# Reshaping a Minibinder Against the ATP Synthase Epsilon Chain

The target was the ATP synthase epsilon chain, a small subunit of the enzyme's rotating central stalk. The binder was an 83-residue helical miniprotein. Every structure and every binding outcome below was computed, and nothing was measured at the bench.

Target sequence: MELHLNLVSMTHKNICEKIKSIKVPGIEGGLNIYPQHTPLLTTIKPGIISITKSNNTIKNIYISSGILEVQPFLITILGKTVLQKKDIDAEKTKKNIFIIKKYINNTQLFSKKIKMLHELEKQLAQLKLLNISNI

Starting binder sequence: MTVKEKAKQLVEEREEKINLDGKTFEEVYEAAEEVVDVLEEAVPVKKEMVLEMFKDDEPEKQLGFFRKVAAMLIKHLKKVANS

Computed backbone of the complex, before any changes:
Amino acid sequence: MELHLNLVSMTHKNICEKIKSIKVPGIEGGLNIYPQHTPLLTTIKPGIISITKSNNTIKNIYISSGILEVQPFLITILGKTVLQKKDIDAEKTKKNIFIIKKYINNTQLFSKKIKMLHELEKQLAQLKLLNISNI
Amino acid sequence: MTVKEKAKQLVEEREEKINLDGKTFEEVYEAAEEVVDVLEEAVPVKKEMVLEMFKDDEPEKQLGFFRKVAAMLIKHLKKVANS
């Protein structure tokens, strides 16, 4: 049994295919979704989506935020920013992490600290995707 | 109230206000708050996080994305209500 995945993003990265399963970074925790999952509507936090394809290979992608709808045989993801490993500049990501951490340590404004922590979460997820094995 | 009963209530009371199919930009803009309110009632998330998802550099793309979210919300609520 397989799932239909329909992932549509504002960055024009679209995925429409049959898959075996998908792992999504949901706001309340990681979600492993297989066929016949009960209906679910939730939001996606910054992290990595892991797609197990019909041939058992795994495709990993970054998502910044989005909405996930689950039906027994259909997964719909509306994503804001979706990036593949090839879309991420490793040196720029590392530089951004360093700058953000330095800013967080030096700011006393709570609202700015919260915004920068959110951006840090995004950068850390992108770096995590770069470190996943290509084998 | 059960999740099914809540979904039925939202569909019965709110669908017409959040159904954005065929509506003008002005009508969609005016409906934005109602869509977010319904979404927050259906999904355990903070309103601010949902509103951030709808922000974008290109207003017409933001509005298009917002229409898709509203359509997805209605479809989901109807499925839950009838499950």
């Amino acid at each position: 049994m397989e799932l239909h995945l329909n992932l549509v993003s504002m960055t024009h990265k679209n995925i429409c295919e049959k898959i075996k399963s998908i792992k999504v970074p949901g706001i309340e925790g990681g979600l492993n979704i297989y066929p016949q999952h009960t209906p679910l509507l939730t939001t996606i936090k910054p992290g990595i989506i892991s797609i197990t394809k019909s041939n058992n290979t795994i495709k990993n992608i970054y998502i910044s935020s989005g909405i996930l709808e689950v039906q027994p045989f259909l997964i719909t993801i509306l994503g804001k920013t979706v990036l593949q490993k090839k879309d991420i500049d490793a040196e720029k990501t590392k530089k951004n992490i360093f700058i953000i951490k330095k800013y967080i340590n030096n700011t006393q404004l709570f609202s700015k600290k919260i915004k920068m922590l959110h951006e840090l979460e995004k950068q850390l997820a992108q770096l995590k995707l770069l470190n996943i094995s290509n084998i | 109230m059960t999740v099914k009963e809540k979904a039925k209530q939202l569909v019965e009371e709110r669908e017409e206000k959040i159904n954005l199919d065929g509506k003008t930009f002005e009508e969609v803009y005016e409906a934005a708050e109602e869509v977010v309110d319904v979404l927050e009632e259906a999904v355990p998330v903070k309103k601010e996080m949902v509103l951030e998802m709808f922000k974008d550099d290109e207003p017409e793309k933001q509005l298009g994305f917002f229409r898709k979210v509203a359509a997805m919300l209605i479809k989901h609520l109807k499925k839950v209500a009838n499950s």

## The site and the starting contacts

The binder sat across a mostly greasy face of the target. Target strands supplied V8, L40, L41, I44, I67 and L78, with the more polar T42, T43, E69, Q71 and T76 among them. Target loops added M10, I27, E28, K45 and K80, and a target helix brought H118 and K122 to the edge.

Three parts of the binder met this face. A loop before helix 3 placed V43, P44 and V45 near the target's L41, T42, T43 and E28. Helix 3 pointed M49 at I27 and M53 at S65, G66 and I67, while the backbones of E52 and K55 hydrogen-bonded to K80. Helix 4 laid F65 against M10, L78 and G79, and M72 against L41, I67, E69, T76 and L78.

Each step below changed one or two binder residues in the parent sequence, meaning the best design so far. A substitution entered the parent only if the new design was predicted to bind better.

## The loop before helix 3

Step 1 was K46R, in the binder's loop just after V45. It exchanged one positively charged side chain for a larger one. K46R: a far better binder, by prediction. K46 had made no lasting contact with the target, whereas R46 lay against the target's I27 and formed a salt bridge with E121. Nearby, P44 picked up I27 and a backbone hydrogen bond to T43, while V45 lost its contact with T43. A likely reason is that arginine's larger charged group could reach an acidic partner that lysine had left alone. K46R joined the parent sequence.

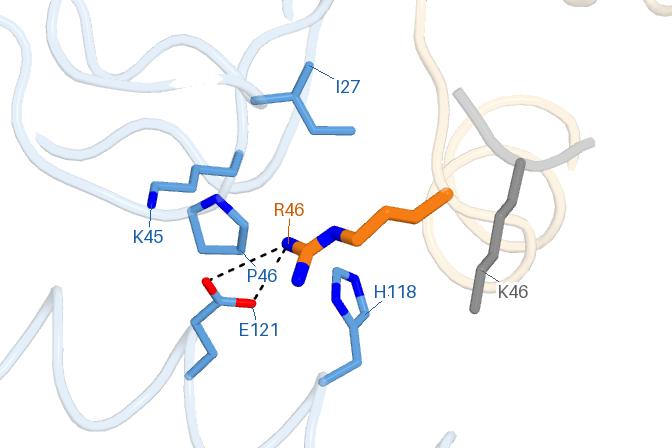
K46R near target residues I27, K45, P46, H118 and E121, with the old side chain in gray, the new one in orange and the target's residues in blue. In every panel, a dashed line is a polar contact in that particular model; the text follows the consensus of the predictions, so the two can differ.

Step 2 paired V43F, in the same loop, with R67K, on helix 4. The first put a large aromatic ring in place of a small greasy side chain, and the second kept a positive charge. Engineered into the parent sequence, the two substitutions together were predicted to tighten binding to the target. V43 had touched the target's L41 and T42, and F43 kept only L41. Its neighbor V45 now met both of those residues, and P44's backbone hydrogen-bonded to T42, though P44 let go of I27 and E28. Residue 67 touched nothing on the target in either form. The bigger greasy surface beside L41 may have helped, but this step alone could not separate the two changes. Both were carried forward.

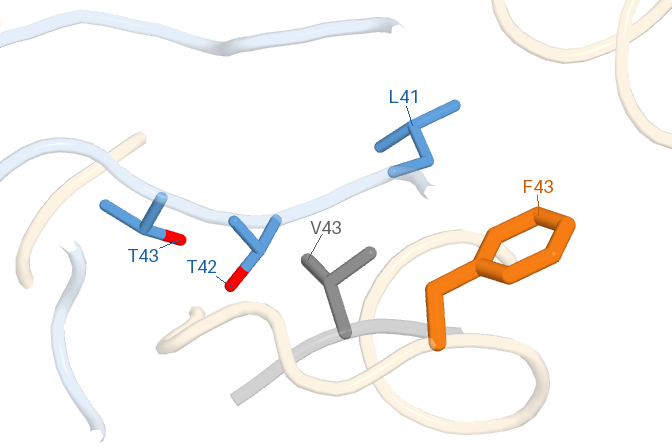
V43F near target residues L41, T42 and T43.

Step 3 combined V45I and R46P, neighbors in the loop. Isoleucine is a slightly larger greasy residue than valine, while proline removes arginine's charge and stiffens the backbone. The V45I and R46P pair was predicted to weaken binding severely. In the parent, V45 had rested on the target's L41 and T42, and R46 had touched I27 while its backbone hydrogen-bonded to T43. With both changes in place, the model could not settle on a trustworthy arrangement, so there were no new contacts to compare. Proline's rigidity may have disturbed the loop, but the two substitutions were never separated here. Neither was kept.

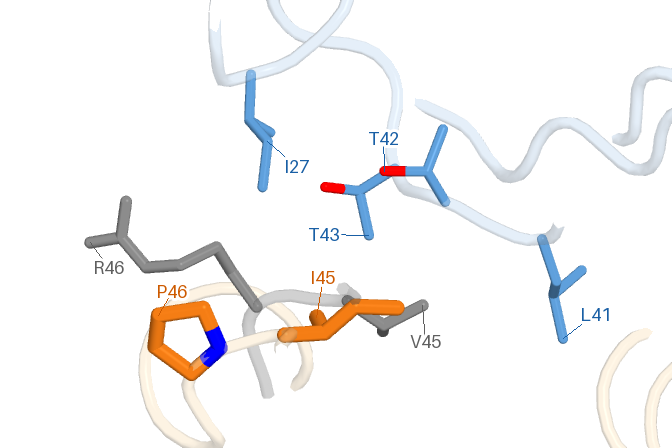
V45I and R46P near target residues I27, L41, T42 and T43.

## The target-facing side of helix 3

Step 4 was M53T, on helix 3, replacing a long, flexible, greasy side chain with a short one bearing a hydroxyl. The M53T form of the binder was predicted to grip the target far less tightly. M53 had been lying over the target's G66 and K80. With threonine there, the modelled complex was too uncertain for its contacts to be read. Threonine offers less greasy surface to bury, which is a reasonable guess at the cause. The parent sequence kept M53.

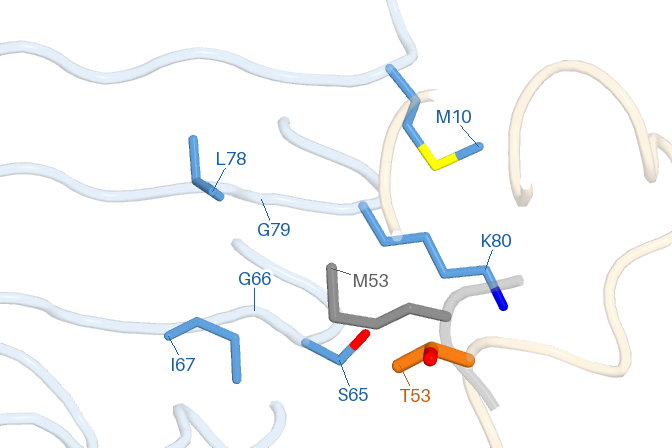
M53T near target residues M10, S65, G66, I67, L78, G79 and K80.

Step 5 was F54Y, one position further along helix 3. The aromatic ring stayed and gained a polar hydroxyl. From the computed ranking, there was reason to expect that F54Y would make binding to the target much weaker. F54 had pressed against the target's M10, and Y54 no longer held any lasting contact. On helix 4, the binder's F65 also lost V8 and S9. The added polar group may have fitted poorly beside greasy M10, although so small a change leaves the size of the predicted loss only partly explained. F54 stayed.

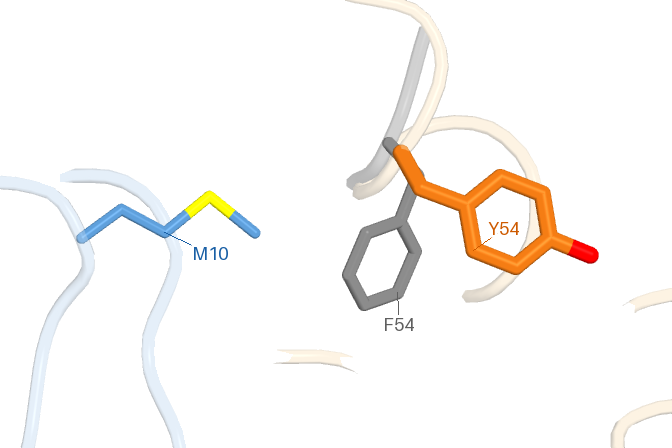
F54Y near target residue M10.

Step 6 was M49Q, near the start of helix 3, where a greasy side chain gave way to a polar one of similar length. If M49Q were made, binding to the target was predicted to be far poorer. M49 had covered the target's I27, T43 and K45, while Q49 held on to I27 alone. There was some compensation: V45 gained T43, and M53 gained I67 and a backbone hydrogen bond to K80. Against that, V45 lost L41, V50 lost I67, and R46 lost its backbone hydrogen bond to T43. Glutamine's polar end probably suited this greasy spot less well than methionine. The parent sequence was left unchanged.

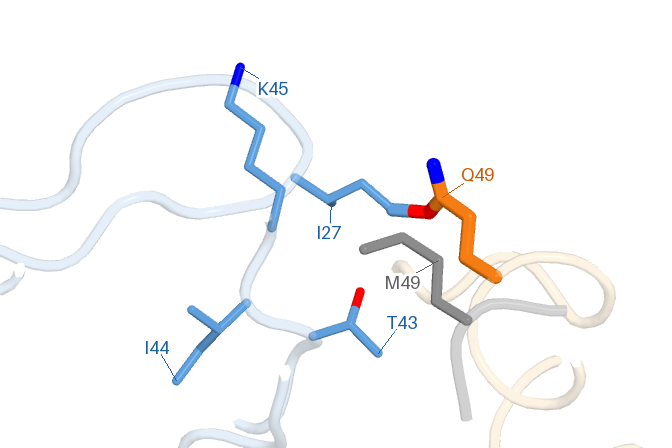
M49Q near target residues I27, T43, I44 and K45.

## Helix 4 and the neighboring loop

Step 7 was F65V, on helix 4, trading a large aromatic ring for a small branched side chain. F65V: a far worse binder, by prediction. F65 had spanned five target residues, V8, S9, M10, L78 and G79, and V65 reached only M10. Scattered contacts appeared elsewhere, with L39 meeting L41, P44 meeting E28 and M53 meeting I67. Others vanished, as V45 and H76 both lost L41 and M53 lost K80. Valine was probably just too small to cover what the ring had covered. F65 remained.

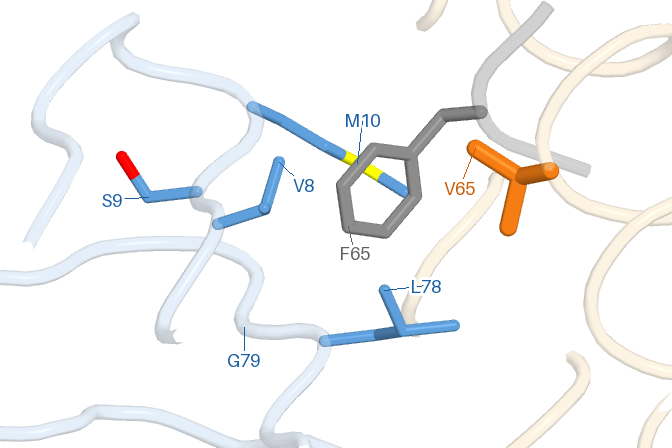
F65V near target residues V8, S9, M10, L78 and G79.

Step 8 was F43V, which returned loop position 43 to its original small residue while leaving K67 in place. Engineered into the parent sequence, F43V was predicted to loosen binding to the target by a wide margin. The contacts alone would not have suggested this. V43 touched both L41 and T42, where F43 had touched only L41, and P44 gained I27, E28 and a backbone hydrogen bond to T43. The losses were P44's backbone bond to T42 and V45's contacts with L41 and T42. The greater bulk of phenylalanine may be what mattered. Because only residue 43 changed, this step tied a predicted benefit to F43 itself. F43 was retained.

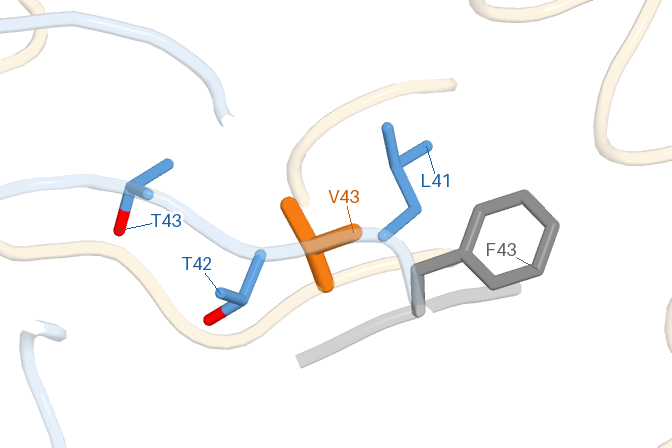
F43V near target residues L41, T42 and T43.

Step 9 was K68E, on helix 4, turning a positive charge into a negative one. K68E was predicted to weaken binding greatly. Residue 68 itself offered little explanation, since both the lysine and the glutamate only grazed the target's L78. Elsewhere, V45 gained T43, while F65 lost V8 and S9. The reversal of charge is the plainest suspect, but the listed contacts do not show how it would act. K68 was kept.

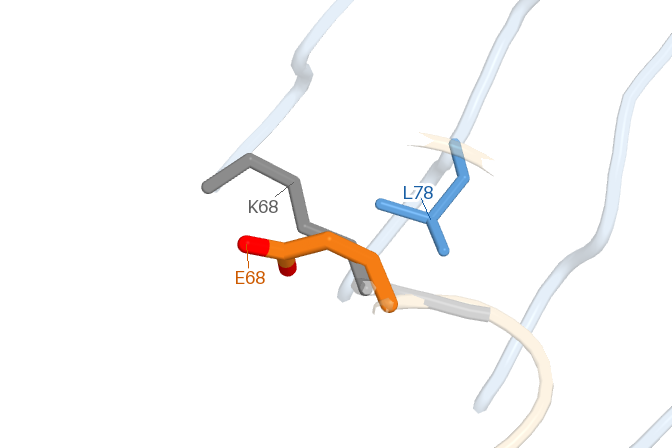
K68E near target residue L78.

Step 10 was V45L, back in the loop, lengthening a greasy side chain without changing its character. The V45L form of the binder was predicted to grip the target more tightly. L45 rested on the same two target residues as V45, L41 and T42. The visible differences lay next door: P44 gained E28 and T42, along with a hydrogen bond between its backbone and that of T43. In exchange, V50 lost I67, M53 lost K80 and F54 lost M10. Leucine's extra greasy surface may have suited L41 better. V45L became part of the parent sequence.

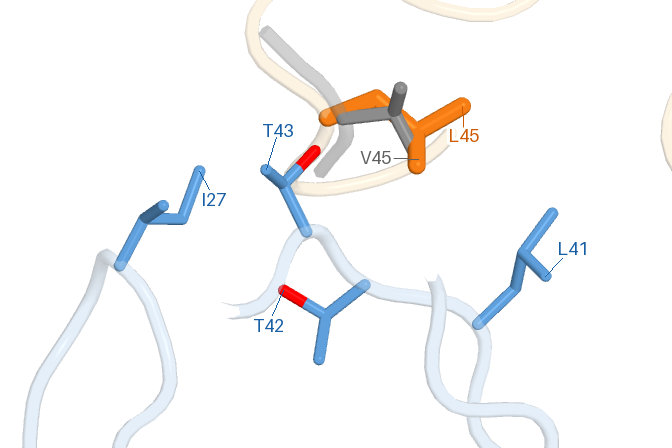
V45L near target residues I27, L41, T42 and T43.

## The K80 edge and the L41 contact

Step 11 was K55R, in the loop after helix 3, where one positively charged residue replaced another. From the computed ranking, there was reason to expect that K55R would make binding neither stronger nor weaker. K55 met the target through a backbone hydrogen bond to K80, and R55 did exactly the same. Since the contact ran through the backbone, the choice of side chain probably mattered little. The parent sequence stayed as it was.

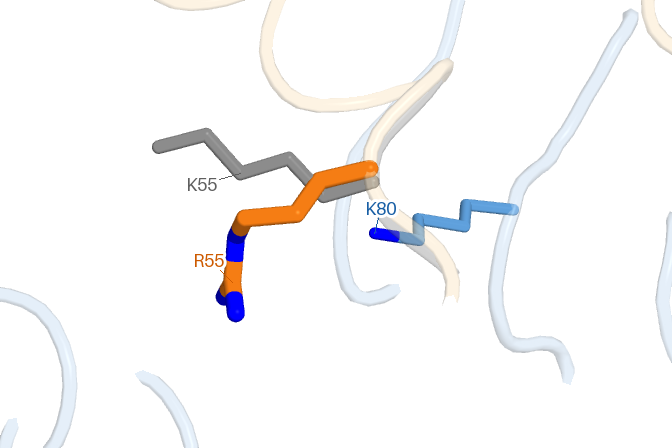
K55R near target residue K80.

Step 12 was F43L, exchanging the loop's aromatic ring for a greasy side chain without one. If F43L were made, binding to the target was predicted to be comparable. Both F43 and L43 rested on the target's L41. On helix 4, M72 shifted slightly, gaining L41 and losing I67. Leucine is bulkier than valine, so it may have filled enough of the space that phenylalanine had occupied. The parent sequence kept F43.

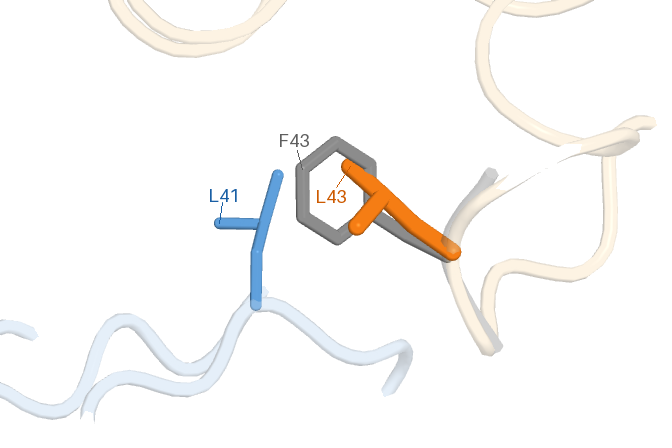
F43L near target residue L41.

Step 13 was E52L, on helix 3, replacing an acidic side chain with a greasy one. E52L: no real change in predicted binding. E52 had formed salt bridges with the target's K80 and K122 as well as a backbone hydrogen bond to K80. L52 lost the salt bridges and kept the backbone bond. M72 gained L41, while P44 lost its backbone bond to T43 and M49 lost T43. The salt bridges may have added little because charged groups give up favorable contact with water to form them. E52 stayed in the parent.

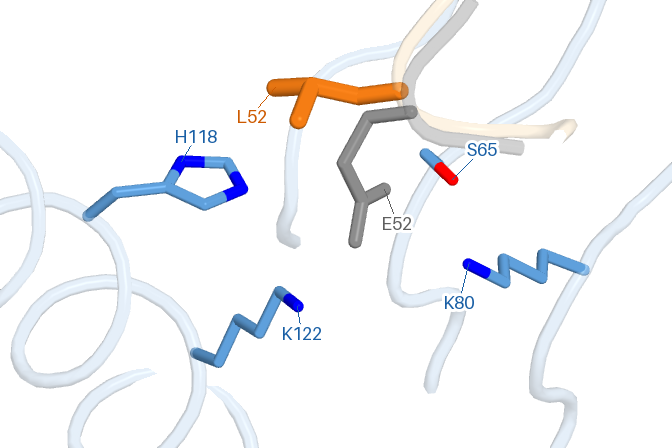
E52L near target residues S65, K80, H118 and K122.

## Across helices 3 and 4

Step 14 was M72S, in the middle of helix 4, where a long greasy side chain became a very small polar one. Engineered into the parent sequence, M72S was predicted to loosen binding to the target drastically. M72 had covered the target's I67, E69, T76 and L78. In the variant, the whole binder was modelled in a different position, with S72 only brushing N6, V8, N14 and C16. Serine has almost no greasy surface, so the original placement may have lost one of its anchors. M72 was kept.

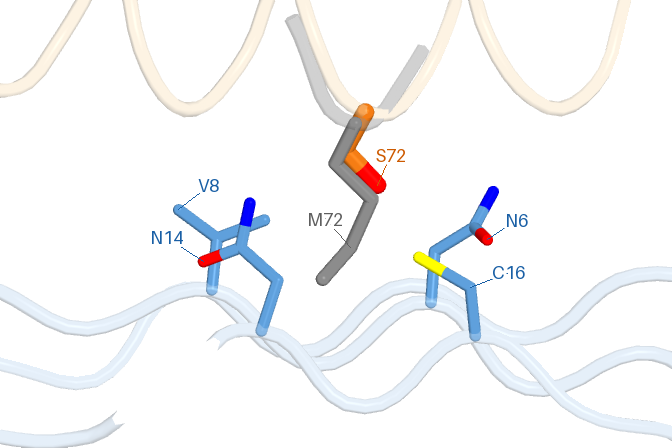
M72S near target residues N6, V8, N14 and C16, with the earlier binder laid onto the new pose.

Step 15 joined V50I, on helix 3, to Q62L, on helix 4. The first slightly enlarged a greasy side chain, and the second replaced a polar one with a greasy one. The V50I and Q62L pair was predicted to weaken binding severely. V50 had only skimmed the target's T43 and I67, while Q62 had sat against M10. The model gave no dependable placement for the variant. Nothing in the earlier contacts explains so large a loss, and the pair was not split, so neither change can be blamed alone. Both were dropped.

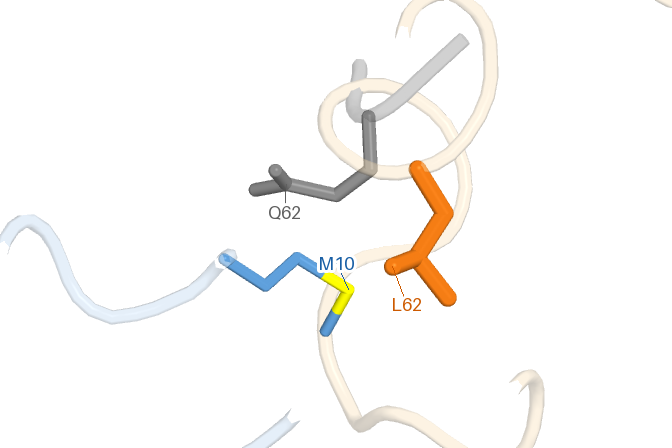
Q62L near target residue M10, with the variant laid onto the earlier design's pose.

Step 16 was E52D, which shortened the acidic side chain on helix 3 but kept its charge. The E52D form of the binder was predicted to grip the target about as tightly as before. D52 kept the backbone hydrogen bond and the salt bridge to the target's K80, and lost only the salt bridge to K122. As with E52L, the backbone bond survived, which may be why the side chain mattered so little. E52 remained.

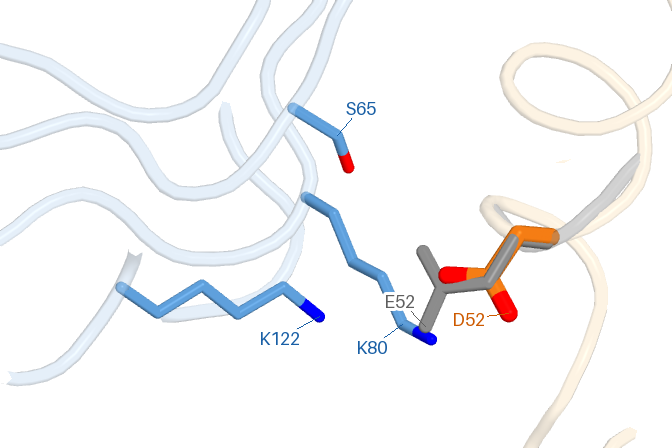
E52D near target residues S65, K80 and K122.

Step 17 was K55W, in the loop after helix 3, exchanging a charged side chain for a large aromatic one. From the computed ranking, there was reason to expect that K55W would make binding neither stronger nor weaker. W55 kept the backbone hydrogen bond to the target's K80, and its large ring added no listed contact of its own. Nearby, E52 gained a hydrogen bond to H118. The side chain at 55 again appeared to have little influence, probably because the backbone made the contact. K55 was retained.

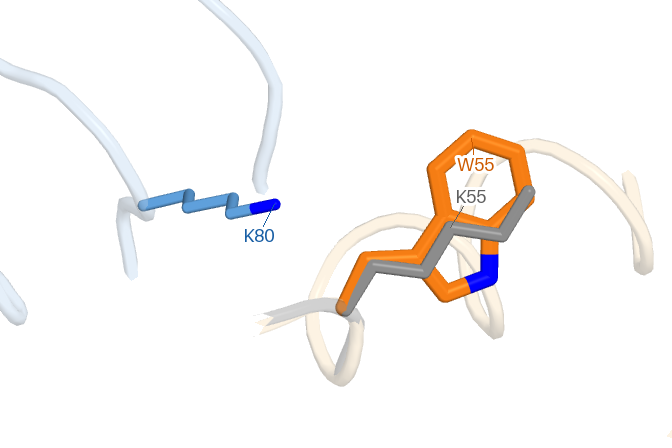
K55W near target residue K80.

Step 18 was F43Y, adding a hydroxyl to the loop's aromatic ring. If F43Y were made, binding to the target was predicted to be comparable. Y43 rested on the target's L41 just as F43 had, and M72 gained L41 as well. The ring's bulk was preserved, and the extra polar group seemed to be tolerated here. F43 stayed in the parent.

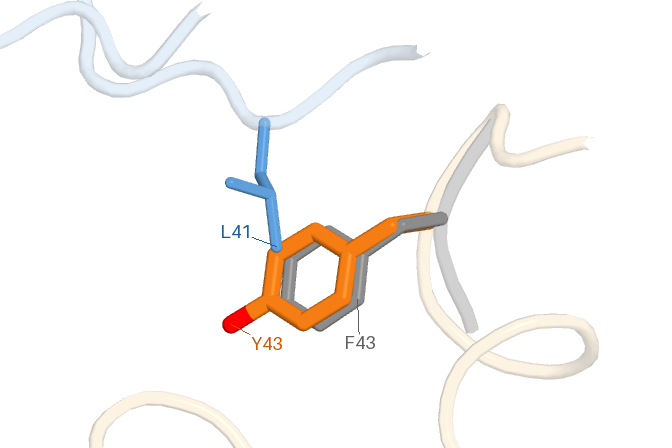
F43Y near target residue L41.

Step 19 paired Y29K, on helix 2, with R46K, in the loop. The first replaced an aromatic ring with a positive charge, and the second restored the original lysine at position 46. Y29K with R46K: a far worse binder, by prediction. Y29 had made no lasting contact with the target, and R46 had kept its backbone hydrogen bond to T43. The variant had no reliable modelled pose. The loss agrees with the advantage predicted for arginine in step 1, but Y29K may have harmed the binder in its own right, and the two were not tested apart. Neither entered the parent.

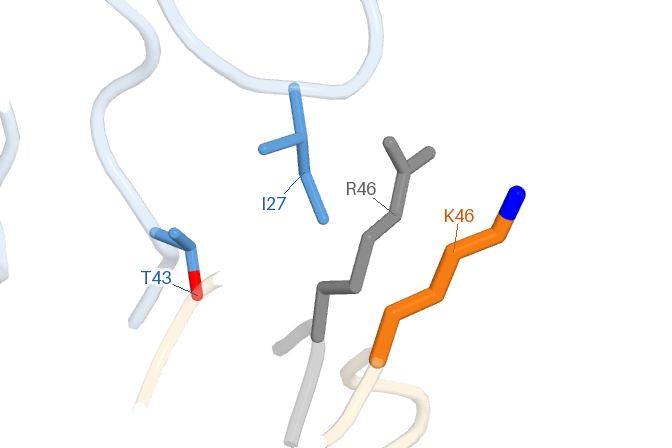
R46K near target residues I27 and T43, with the variant laid onto the earlier design's pose.

## The finished design

The last parent sequence carried four substitutions, V43F, V45L, K46R and R67K, and was predicted to bind far better than the starting design.

Final binder sequence: MTVKEKAKQLVEEREEKINLDGKTFEEVYEAAEEVVDVLEEAFPLRKEMVLEMFKDDEPEKQLGFFKKVAAMLIKHLKKVANS

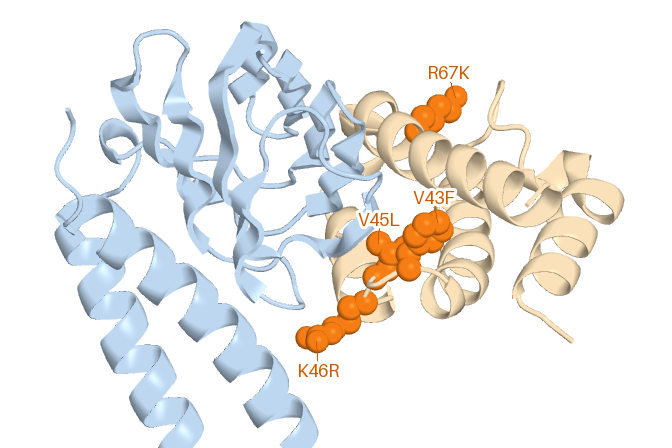
The whole final complex, with the target in pale blue, the binder in pale orange and the side chains that differ from the start shown as orange spheres.

## What this target wants from a binder

The predictions favor a greasy, well-filled interface. In the loop, position 43 wants bulk against the target's L41: phenylalanine, tyrosine and leucine were predicted to be equivalent, and valine far worse. Position 45 favors leucine over valine beside L41 and T42. Isoleucine there remains unresolved, because it was tried only alongside R46P. Position 46 favors arginine over lysine, though the salt bridge to E121 seen when arginine arrived was absent from the final model.

On helix 3, the predictions favor methionine at 49 and 53, facing I27 and the G66 and I67 region, and phenylalanine at 54. On helix 4, they favor phenylalanine at 65, spread over V8, M10 and L78, and methionine at 72, over I67 and L78. Polar or smaller replacements at these five positions were all predicted to be costly. Even one added hydroxyl was poorly tolerated at 54, although it was harmless at 43. Position 68 is better left as lysine than made acidic.

Positions 52 and 55 look free to vary. Their backbones hydrogen-bonded to K80 whichever side chain was present, and none of the side chains tried there shifted the prediction noticeably. The changes at 29, 50 and 62 were tested only in pairs that failed in the model, so they call for caution rather than a rule. A longer list of contacts is also a poor guide by itself: F43V touched more of the target at its own position and was still predicted to bind far less well.